# Nanobody mutations against a cyanovirin-N domain protein

Target, cyanovirin-N domain-containing protein from *Oidiodendron maius*: MLKSTFALFLAVCLPLGSATTYQAALIDFCEDSGCSDADNGIVLSLPDGICFSLEAQGIYIQEFLGDCTFLKVWTSDSCTGSESADLGTPGKCWDVSTRNSFQIYC

Starting nanobody, numbered sequentially from 1: EVQLVESGGGLVQAGGSLRLSCAASGSFFRILQSRWYRQAPGKQRELVASILSSGSTKYVDSVKGRFTISRDNAENTLYLQMNSLKPEDTAVYYCWDKILGYGVRKYWGQGTQVTVSS

The predicted pose of the binder on its target:
């Protein structure tokens, strides 16, 4: 039934079509929870409102860019659930060894 | 999905050169960091060289001045130029990429054998 597929296309197109990609943060995703491999960071361009899975032990944020103010991380891999944390302080290493998803807040 | 495929390994006499390649294929936003590792028989895998998206590089002391890591961002291909090879460089060489796609994930290649004869 082709009509059901049309309804799915409408739901997907509208929210994604208005999303803006931002230069969100100068950030390192680290291989240890102490961020010993952090360096100058990389300007990370992220769409606002999109969930990313996370395979890292530490996150070091040198600065947030534009209107972005924090990174939220979750124990789940889908940016859902009550076990989350807001990473809002630049210039520190965050232990994310138990976290499996993240989203930028701008 | 992302796949990493190494090539360029082989047998070479001491003092010779090899160039290893690692091609990244699949759908992703960008490569965040790349590394070469090596594992000699009976030893633990060790870091050889790394390169960040910015182009910043690091090397283990034993290969400084002899090995050069580089990346072709247009082809998503990582290179290791190995000059003045020594028998101690004999190992399986692995590429490793940290990549932003649907998330931040790390990928390994299958490895390529480098054998340096006296």
């Amino acid at each position: 039934m082709l009509k059901s597929t049309f309804a799915l296309f409408l739901a997907v197109c509208l929210p994604l079509g208005s999303a803006t990609t931002y230069q969100a943060a100068l950030i390192d995703f680290c291989e240890d929870s102490g961020c010993s491999d952090a360096d100058n960071g990389i300007v990370l361009s992220l769409p606002d409102g999109i969930c990313f899975s996370l395979e890292a032990q530490g996150i070091y944020i040198q600065e947030f860019l534009g209107d972005c103010t924090f990174l939220k991380v979750w124990t789940s891999d889908s940016c859902t659930g009550s076990e989350s944390a807001d990473l809002g302080t630049p210039g520190k290493c965050w232990d994310v060894s138990t976290r499996n998803s993240f989203q930028i807040y701008c | 999905e992302v796949q990493l495929v190494e090539s360029g390994g082989g047998l070479v006499q001491a003092g010779g050169s090899l160039r290893l390649s690692c091609a990244a294929s699949g759908s992703f936003f960008r490569i965040l960091q790349s590394r070469w590792y090596r594992q000699a028989p009976g030893k633990q895998r060790e870091l050889v060289a790394s390169i960040l998206s910015s182009g910043s590089t690091k090397y283990v002391d034993s290969v400084k001045g002899r090995f050069t890591i580089s990346r072709d961002n247009a082809e998503n291909t990582l290179y290791l130029q190995m000059n003045s090879l020594k028998p101690e460089d004999t190992a399986v060489y692995y590429c490793w990429d940290k990549i932003l796609g649907y998330g931040v994930r790390k990928y390994w290649g299958q490895g390529t054998q480098v054998t340096v004869s006296s």

Every structure and every outcome described here is a model's prediction, not an experimental result.

## Gly101Ile/Gly103Asp

The starting design is the first incumbent. Both mutations fall in its CDR3, where Gly101 lightly touches the target's Phe52 and Gly103 lightly touches Phe52 and Ser53. For binding to the target, the pair is predicted to be strongly harmful, and the incumbent stays. The model no longer settles on a reliable placement. A likely reason is that bulk at 101 and charge at 103 suit this close-lying stretch poorly, though the two effects are not separated.

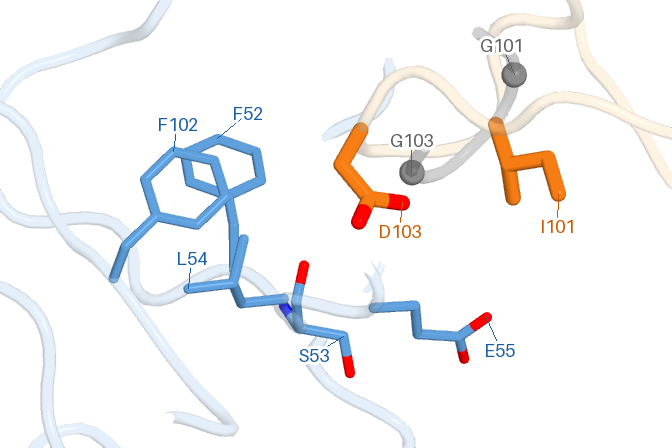
Gly101Ile/Gly103Asp in close-up, with the old residues gray, the new side chains orange and the target's Phe52, Ser53, Leu54, Glu55 and Phe102 blue. Here and below, any dashes link polar atoms that lie close in one sampled model; the text follows the consensus of the predictions, so the two can differ.

## Leu100Glu/Lys106Tyr

In CDR3, Leu100 rests against the target's Phe52. Lys106 forms a salt bridge with Glu31, lies against Glu31 and Glu55, and hydrogen-bonds to Glu55 through both its backbone and its side chain. If Leu100Glu/Lys106Tyr is applied to the binder, binding is expected to go down by a large margin; the incumbent is kept. No dependable pose remains. The mutant places a charge where a greasy side chain met an aromatic ring and removes a positive charge facing Glu31, and either change could plausibly cost binding.

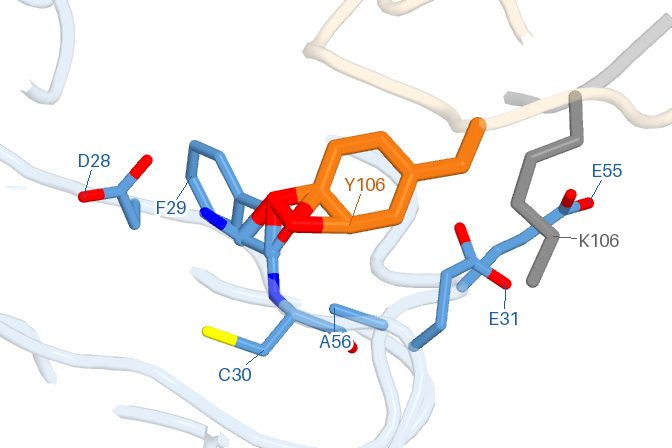
Lys106Tyr in close-up, with the target's Asp28, Phe29, Cys30, Glu31, Glu55 and Ala56.

## Arg35Gly/Tyr102Ser

Arg35, in CDR1, forms a salt bridge with the target's Asp37. Tyr102, in CDR3, pairs backbone to backbone with the target's Ser53. In the Arg35Gly/Tyr102Ser variant, the interaction with the target is predicted to be weakened, plainly but not drastically, so the incumbent is unchanged. Gly35 has no lasting contact, while Ser102 keeps the backbone pairing. Elsewhere, the binder's Leu32 loses Ile42, and the Lys106 side chain loses its hydrogen bond to the Glu55 backbone. The missing positive charge opposite Asp37 is a likely contributor, but Ser102 may share the blame.

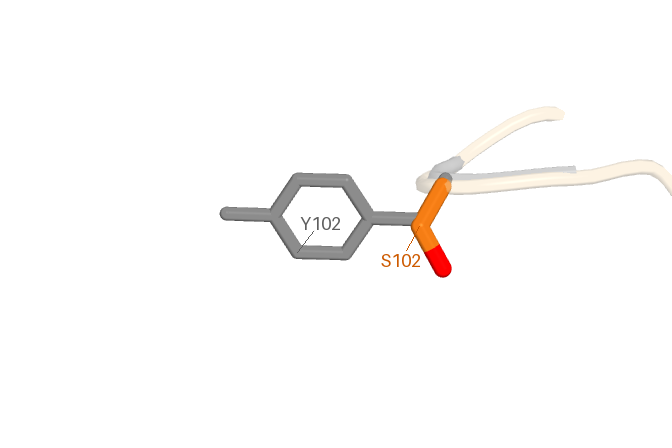
Tyr102Ser in close-up; no target residue lies close enough to be drawn.

## Phe29Tyr/Gly101Ile

Phe29 of the binder, in CDR1, has no lasting target contact; Gly101 lightly touches the target's Phe52. On Phe29Tyr/Gly101Ile, the predicted call is a large reduction in binding, and the incumbent remains. The mutant's placement is too uncertain to read contacts from. Isoleucine at 101 now appears in two poor pairs, which hints that this bulky side chain is unwelcome there, but no variant tests it alone.

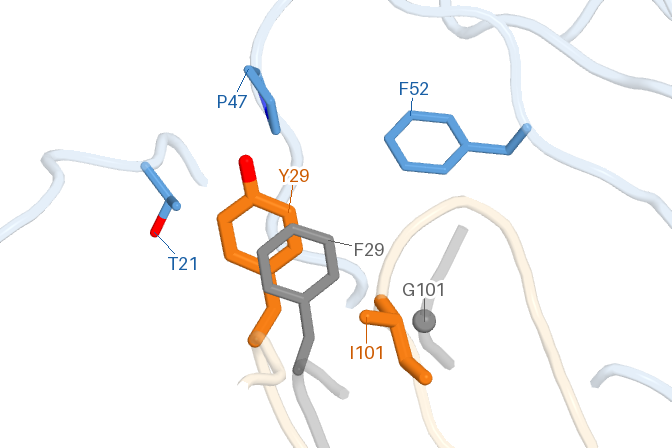
Phe29Tyr/Gly101Ile in close-up, with the target's Thr21, Pro47 and Phe52.

## Arg35Ala/Trp96His

Arg35 holds its salt bridge with the target's Asp37, and Trp96, in CDR3, lies against the target's Glu31. For binding to the target, Arg35Ala/Trp96His is predicted to be strongly harmful, and the incumbent stands. The interface is no longer modelled with confidence. Alanine cannot replace arginine's charge, and histidine offers a smaller surface than tryptophan; both losses fit the result, with no way to apportion them.

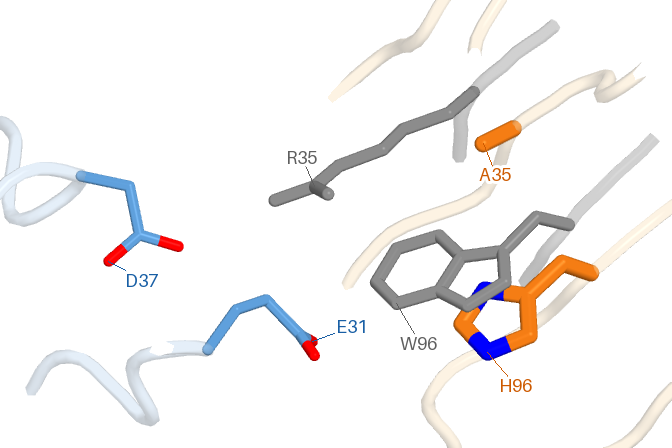
Arg35Ala/Trp96His in close-up, with the target's Glu31 and Asp37.

## Tyr102Phe/Gly103Thr

Tyr102 contributes its backbone pairing with the target's Ser53, beside Gly103's light contact with Phe52 and Ser53. If Tyr102Phe/Gly103Thr is applied, binding is expected to go down sharply, leaving the incumbent in place. The model finds no trustworthy arrangement. Phenylalanine is close to tyrosine in size, so the side chain added at 103 is the more natural suspect, though this remains a guess.

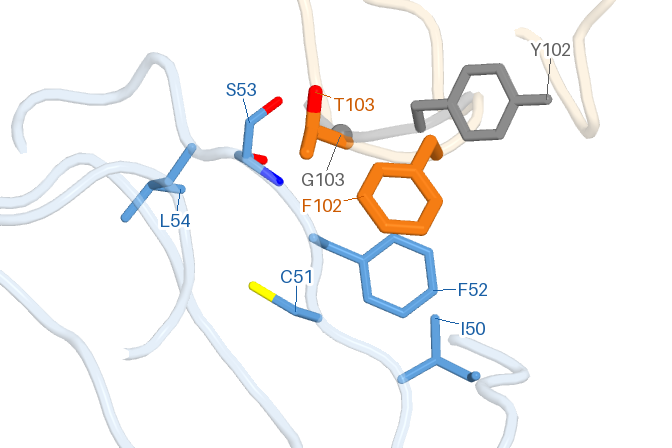
Tyr102Phe/Gly103Thr laid onto the earlier design's pose, with the target's Ile50, Cys51, Phe52, Ser53 and Leu54.

## Phe29Leu/Arg35Gly

Both mutations are in CDR1: Phe29 makes no lasting contact, and Arg35 forms the salt bridge with the target's Asp37. In the Phe29Leu/Arg35Gly variant, the interaction with the target is predicted to be greatly weakened, and the incumbent is retained. No clear pose emerges. Losing arginine's charge opposite Asp37 again fits the decline; what Leu29 adds to it cannot be read from the contacts.

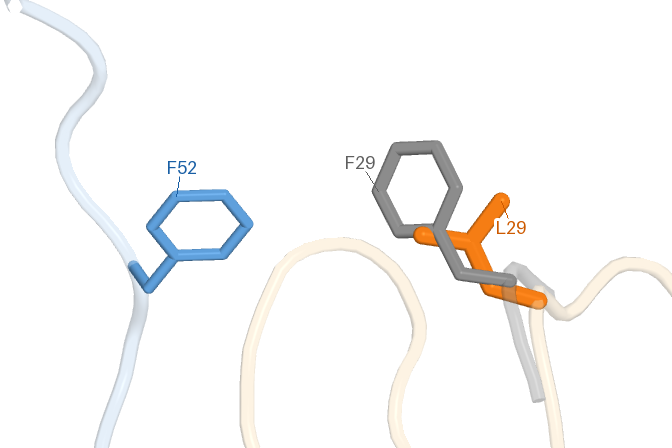
Phe29Leu in close-up, with the target's Phe52.

## Tyr102Gly/Val104Ile

These CDR3 residues both pair through their backbones, Tyr102 with the target's Ser53 and Val104 with Ser53 and Glu55. Val104 also sits against the target's Phe29 and Phe102. On Tyr102Gly/Val104Ile, the predicted call is a large reduction in binding, so neither mutation is carried forward. The mutant's pose is unreliable. Isoleucine is as greasy as valine but larger, so a tight fit beside the two phenylalanines is one possible reason.

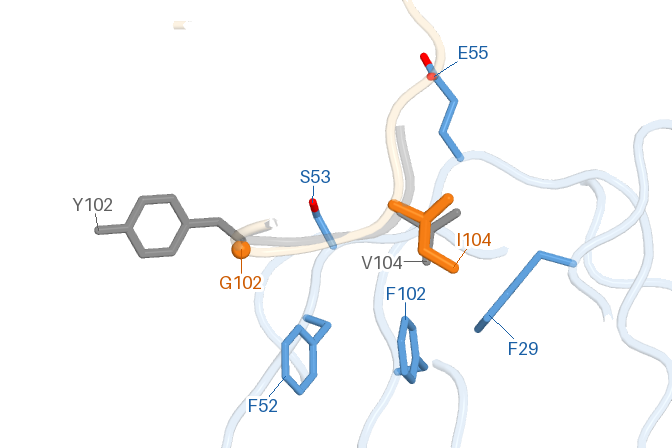
Tyr102Gly/Val104Ile laid onto the earlier design's pose, with the target's Phe29, Phe52, Ser53, Glu55 and Phe102.

## Leu32Val/Gly101Met

Leu32, in CDR1, nestles against the target's Phe29 and Ile42, while Gly101 lightly touches Phe52. For binding to the target, Leu32Val/Gly101Met is predicted to be strongly harmful; the incumbent holds. The interface is not placed with any certainty. Valine is smaller than leucine and may cover the greasy patch less fully, but methionine's bulk at 101 is an equally open explanation.

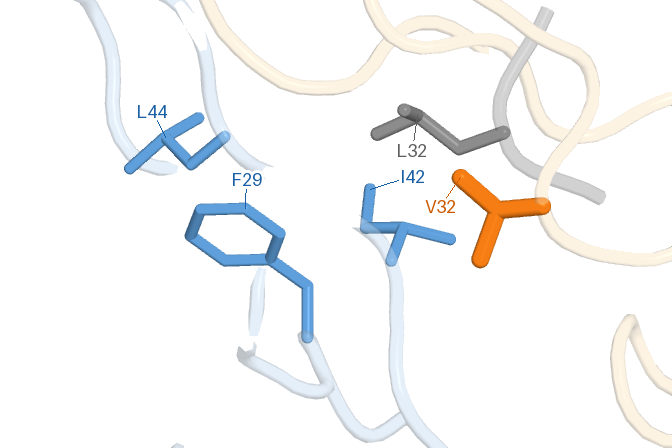
Leu32Val in close-up, with the target's Phe29, Ile42 and Leu44.

## Gly101Arg/Arg105Lys

Gly101 has its slight contact with the target's Phe52, and Arg105, also in CDR3, has a similarly slight one with Glu55. If Gly101Arg/Arg105Lys is applied to the binder, binding is expected to go down by a large margin, and the incumbent persists. No firm pose is produced. Lysine preserves the positive charge at 105, so the long, charged side chain at 101 may be the greater disturbance.

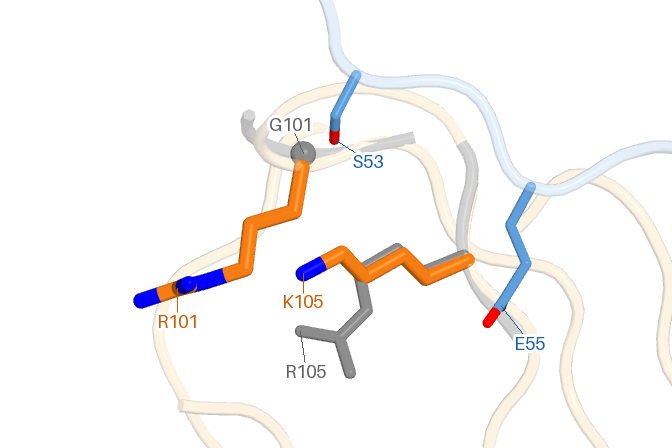
Gly101Arg/Arg105Lys laid onto the earlier design's pose, with the target's Ser53 and Glu55.

## Trp96Tyr/Arg105Tyr

Trp96 lies against the target's Glu31, and Arg105 lightly meets Glu55. In the Trp96Tyr/Arg105Tyr variant, the interaction with the target is predicted to be greatly weakened, so the incumbent carries on. The model cannot place the mutant securely. Tyrosine is aromatic like tryptophan, so aromatic character at 96 does not rescue this pair; losing the positive charge near Glu55 may also matter.

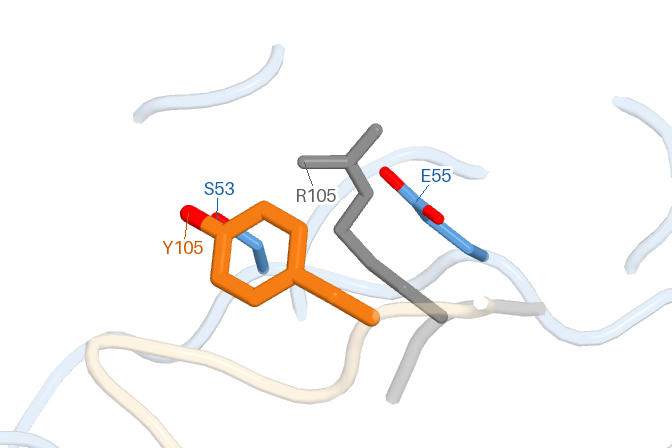
Arg105Tyr in close-up, with the target's Ser53 and Glu55.

## Gly101Pro/Tyr102Glu

Gly101 lightly touches the target's Phe52, and Tyr102 pairs through its backbone with Ser53. On Gly101Pro/Tyr102Glu, the predicted call is a large reduction in binding, and the incumbent stays. The pose is lost to uncertainty. Proline is rigid where glycine is flexible, which could disturb the loop next to the backbone pairing; the effect of Glu102 is not isolated.

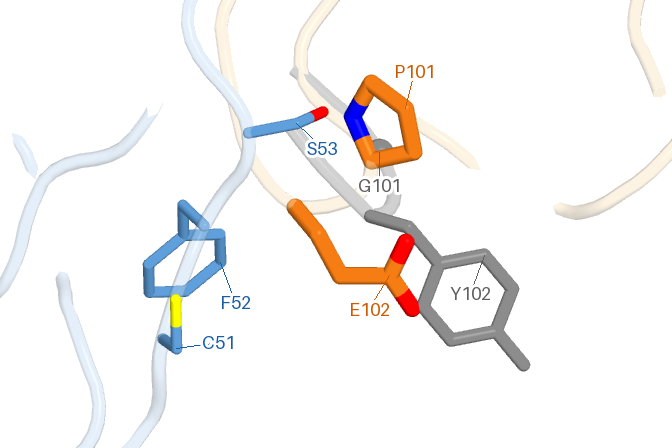
Gly101Pro/Tyr102Glu laid onto the earlier design's pose, with the target's Cys51, Phe52 and Ser53.

## Gly103Met/Arg105Ile

Gly103 lightly touches the target's Phe52 and Ser53, and Arg105 lightly touches Glu55. For binding to the target, Gly103Met/Arg105Ile is predicted to be strongly harmful, and the incumbent is not displaced. No contacts can be trusted in the mutant. Methionine adds bulk at a glycine, and isoleucine removes a positive charge near Glu55; either is a plausible cause.

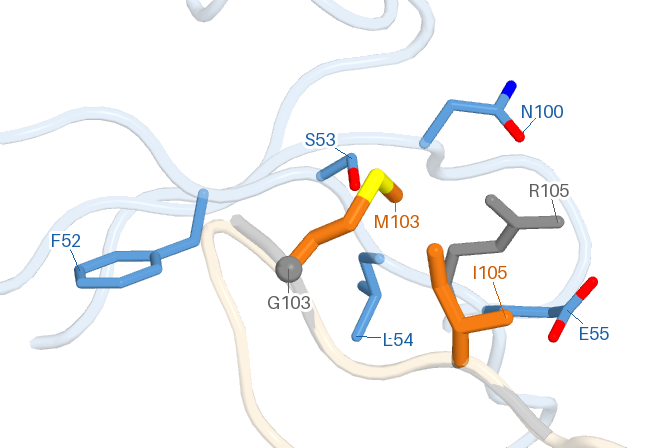
Gly103Met/Arg105Ile laid onto the earlier design's pose, with the target's Phe52, Ser53, Leu54, Glu55 and Asn100.

## Gly101Asp/Tyr102Glu

The same two CDR3 positions are changed together again, from Gly101 with its light touch on the target's Phe52 and Tyr102 with its backbone pairing to Ser53. If Gly101Asp/Tyr102Glu is applied, binding is expected to go up by a large margin. This mutant becomes the incumbent, and both mutations are carried forward.

Asp101 and Glu102 keep the contacts of the residues they replace, but the pose shifts. The binder's Ser53 gains a hydrogen bond to the target's Asp28, and its Ser54 gains a backbone hydrogen bond to Asp39, while the Lys106 side chain loses its bond to the Glu55 backbone. The new acids' own contacts do not explain the gain. Glu102 did poorly beside Pro101, so its benefit appears to depend on its neighbor.

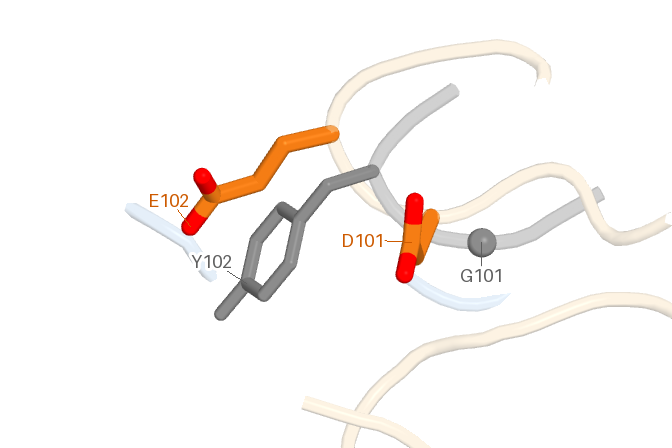
Gly101Asp/Tyr102Glu in close-up; no target residue lies close enough to be drawn.

## Phe29Ile/Gly103Pro

Phe29 of the binder still lacks a lasting contact, and Gly103 lightly touches the target's Phe52 and Ser53. In the Phe29Ile/Gly103Pro variant, the interaction with the target is predicted to be greatly weakened, and the incumbent, with Asp101 and Glu102, remains. The modelled pose is not dependable. Proline's rigidity at 103 may disrupt the loop, though the contacts cannot confirm it.

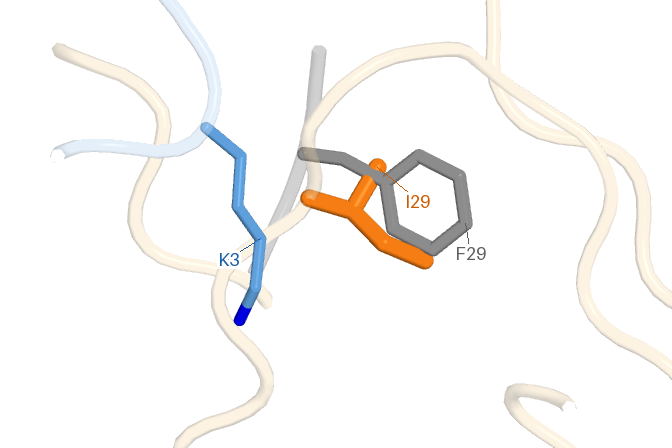
Phe29Ile laid onto the earlier design's pose, with the target's Lys3.

## Phe28Leu/Trp96Arg

Phe28, in CDR1, has no lasting target contact, whereas Trp96 lies against the target's Glu31. On Phe28Leu/Trp96Arg, the predicted call is a large reduction in binding, leaving the incumbent as it was. The model gives no settled interface. An arginine near Glu31 has a favorable charge, yet that is evidently not enough here; losing tryptophan's broad surface may outweigh it.

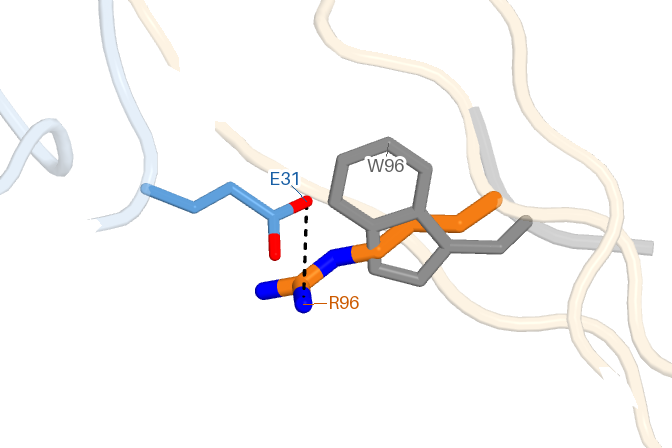
Trp96Arg in close-up, with the target's Glu31.

## Lys98Arg/Glu102Gly

In the incumbent, Lys98 of CDR3 forms salt bridges with the target's Glu31 and Asp37, lies against Phe29 and Glu31, and hydrogen-bonds to the Phe29 backbone. Glu102 pairs through its backbone with Ser53. For binding to the target, Lys98Arg/Glu102Gly is predicted to be beneficial, a plain gain. The mutant becomes the incumbent, keeping Asp101.

The pose shifts again. Arg98 keeps the Glu31 salt bridge and the bond to the Phe29 backbone, adds one to the Glu55 backbone, and gives up Asp37. Gly102 only grazes Cys51, Phe52 and Ser53. Elsewhere, Gln33 bonds to the Phe29 backbone, Arg35 reaches Glu31 and Arg105 bonds to Ser53, while the binder's Ser54 loses its backbone bond to Asp39. Arginine can form more hydrogen bonds than lysine, which may help, but Gly102's share is unknown.

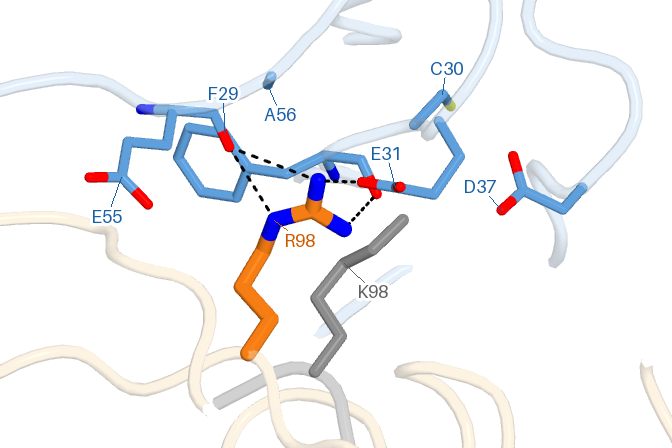
Lys98Arg in close-up, with the target's Phe29, Cys30, Glu31, Asp37, Glu55 and Ala56.

## Final design

The last incumbent is the overall best, with a large predicted improvement over the start. It carries Lys98Arg, Gly101Asp and Tyr102Gly.

Final nanobody: EVQLVESGGGLVQAGGSLRLSCAASGSFFRILQSRWYRQAPGKQRELVASILSSGSTKYVDSVKGRFTISRDNAENTLYLQMNSLKPEDTAVYYCWDRILDGGVRKYWGQGTQVTVSS

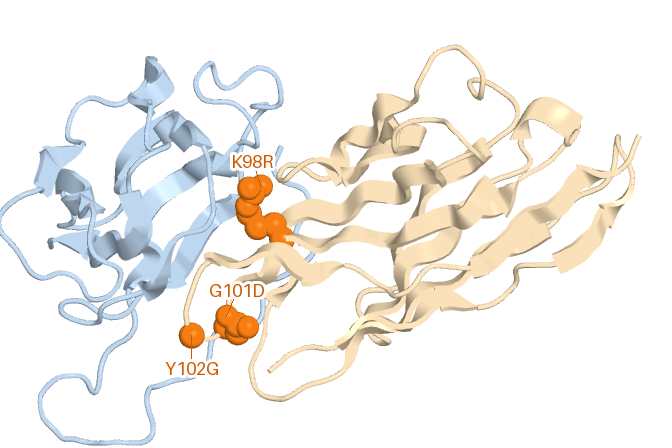
The whole final complex, with the target pale blue, the binder pale orange and the side chains that differ from the start shown as orange spheres.

## What this target wants from a binder

The predictions favor positive side chains facing the target's acidic Glu31 and Asp37. Arg35, Arg98 and Lys106 fill this role, and every mutant that removes the charge at 35 or 106 does worse, always with a second mutation present. Arginine at 98 is favored over lysine only in company with Gly102.

Greasy side chains suit the target's Phe29, Ile42, Phe52 and Phe102. Leu32, Leu100 and Val104 supply them, and the changes tried there, including modest ones, all come in poor pairs. Trp96 is best kept: histidine, tyrosine and arginine all accompany large predicted losses.

The CDR3 tip is sensitive to context. At 101, aspartate is favored, while isoleucine, methionine, arginine and proline are best avoided. At 102, glutamate and glycine each appear in both good and poor pairs, so the neighbors matter. Gly103 is best left alone, since aspartate, threonine, methionine and proline all fare badly in their pairs, and Arg105 is likewise best kept. Phe28 and Phe29 of the binder lack lasting contacts, yet no replacement tried there helps, and the contacts do not say why.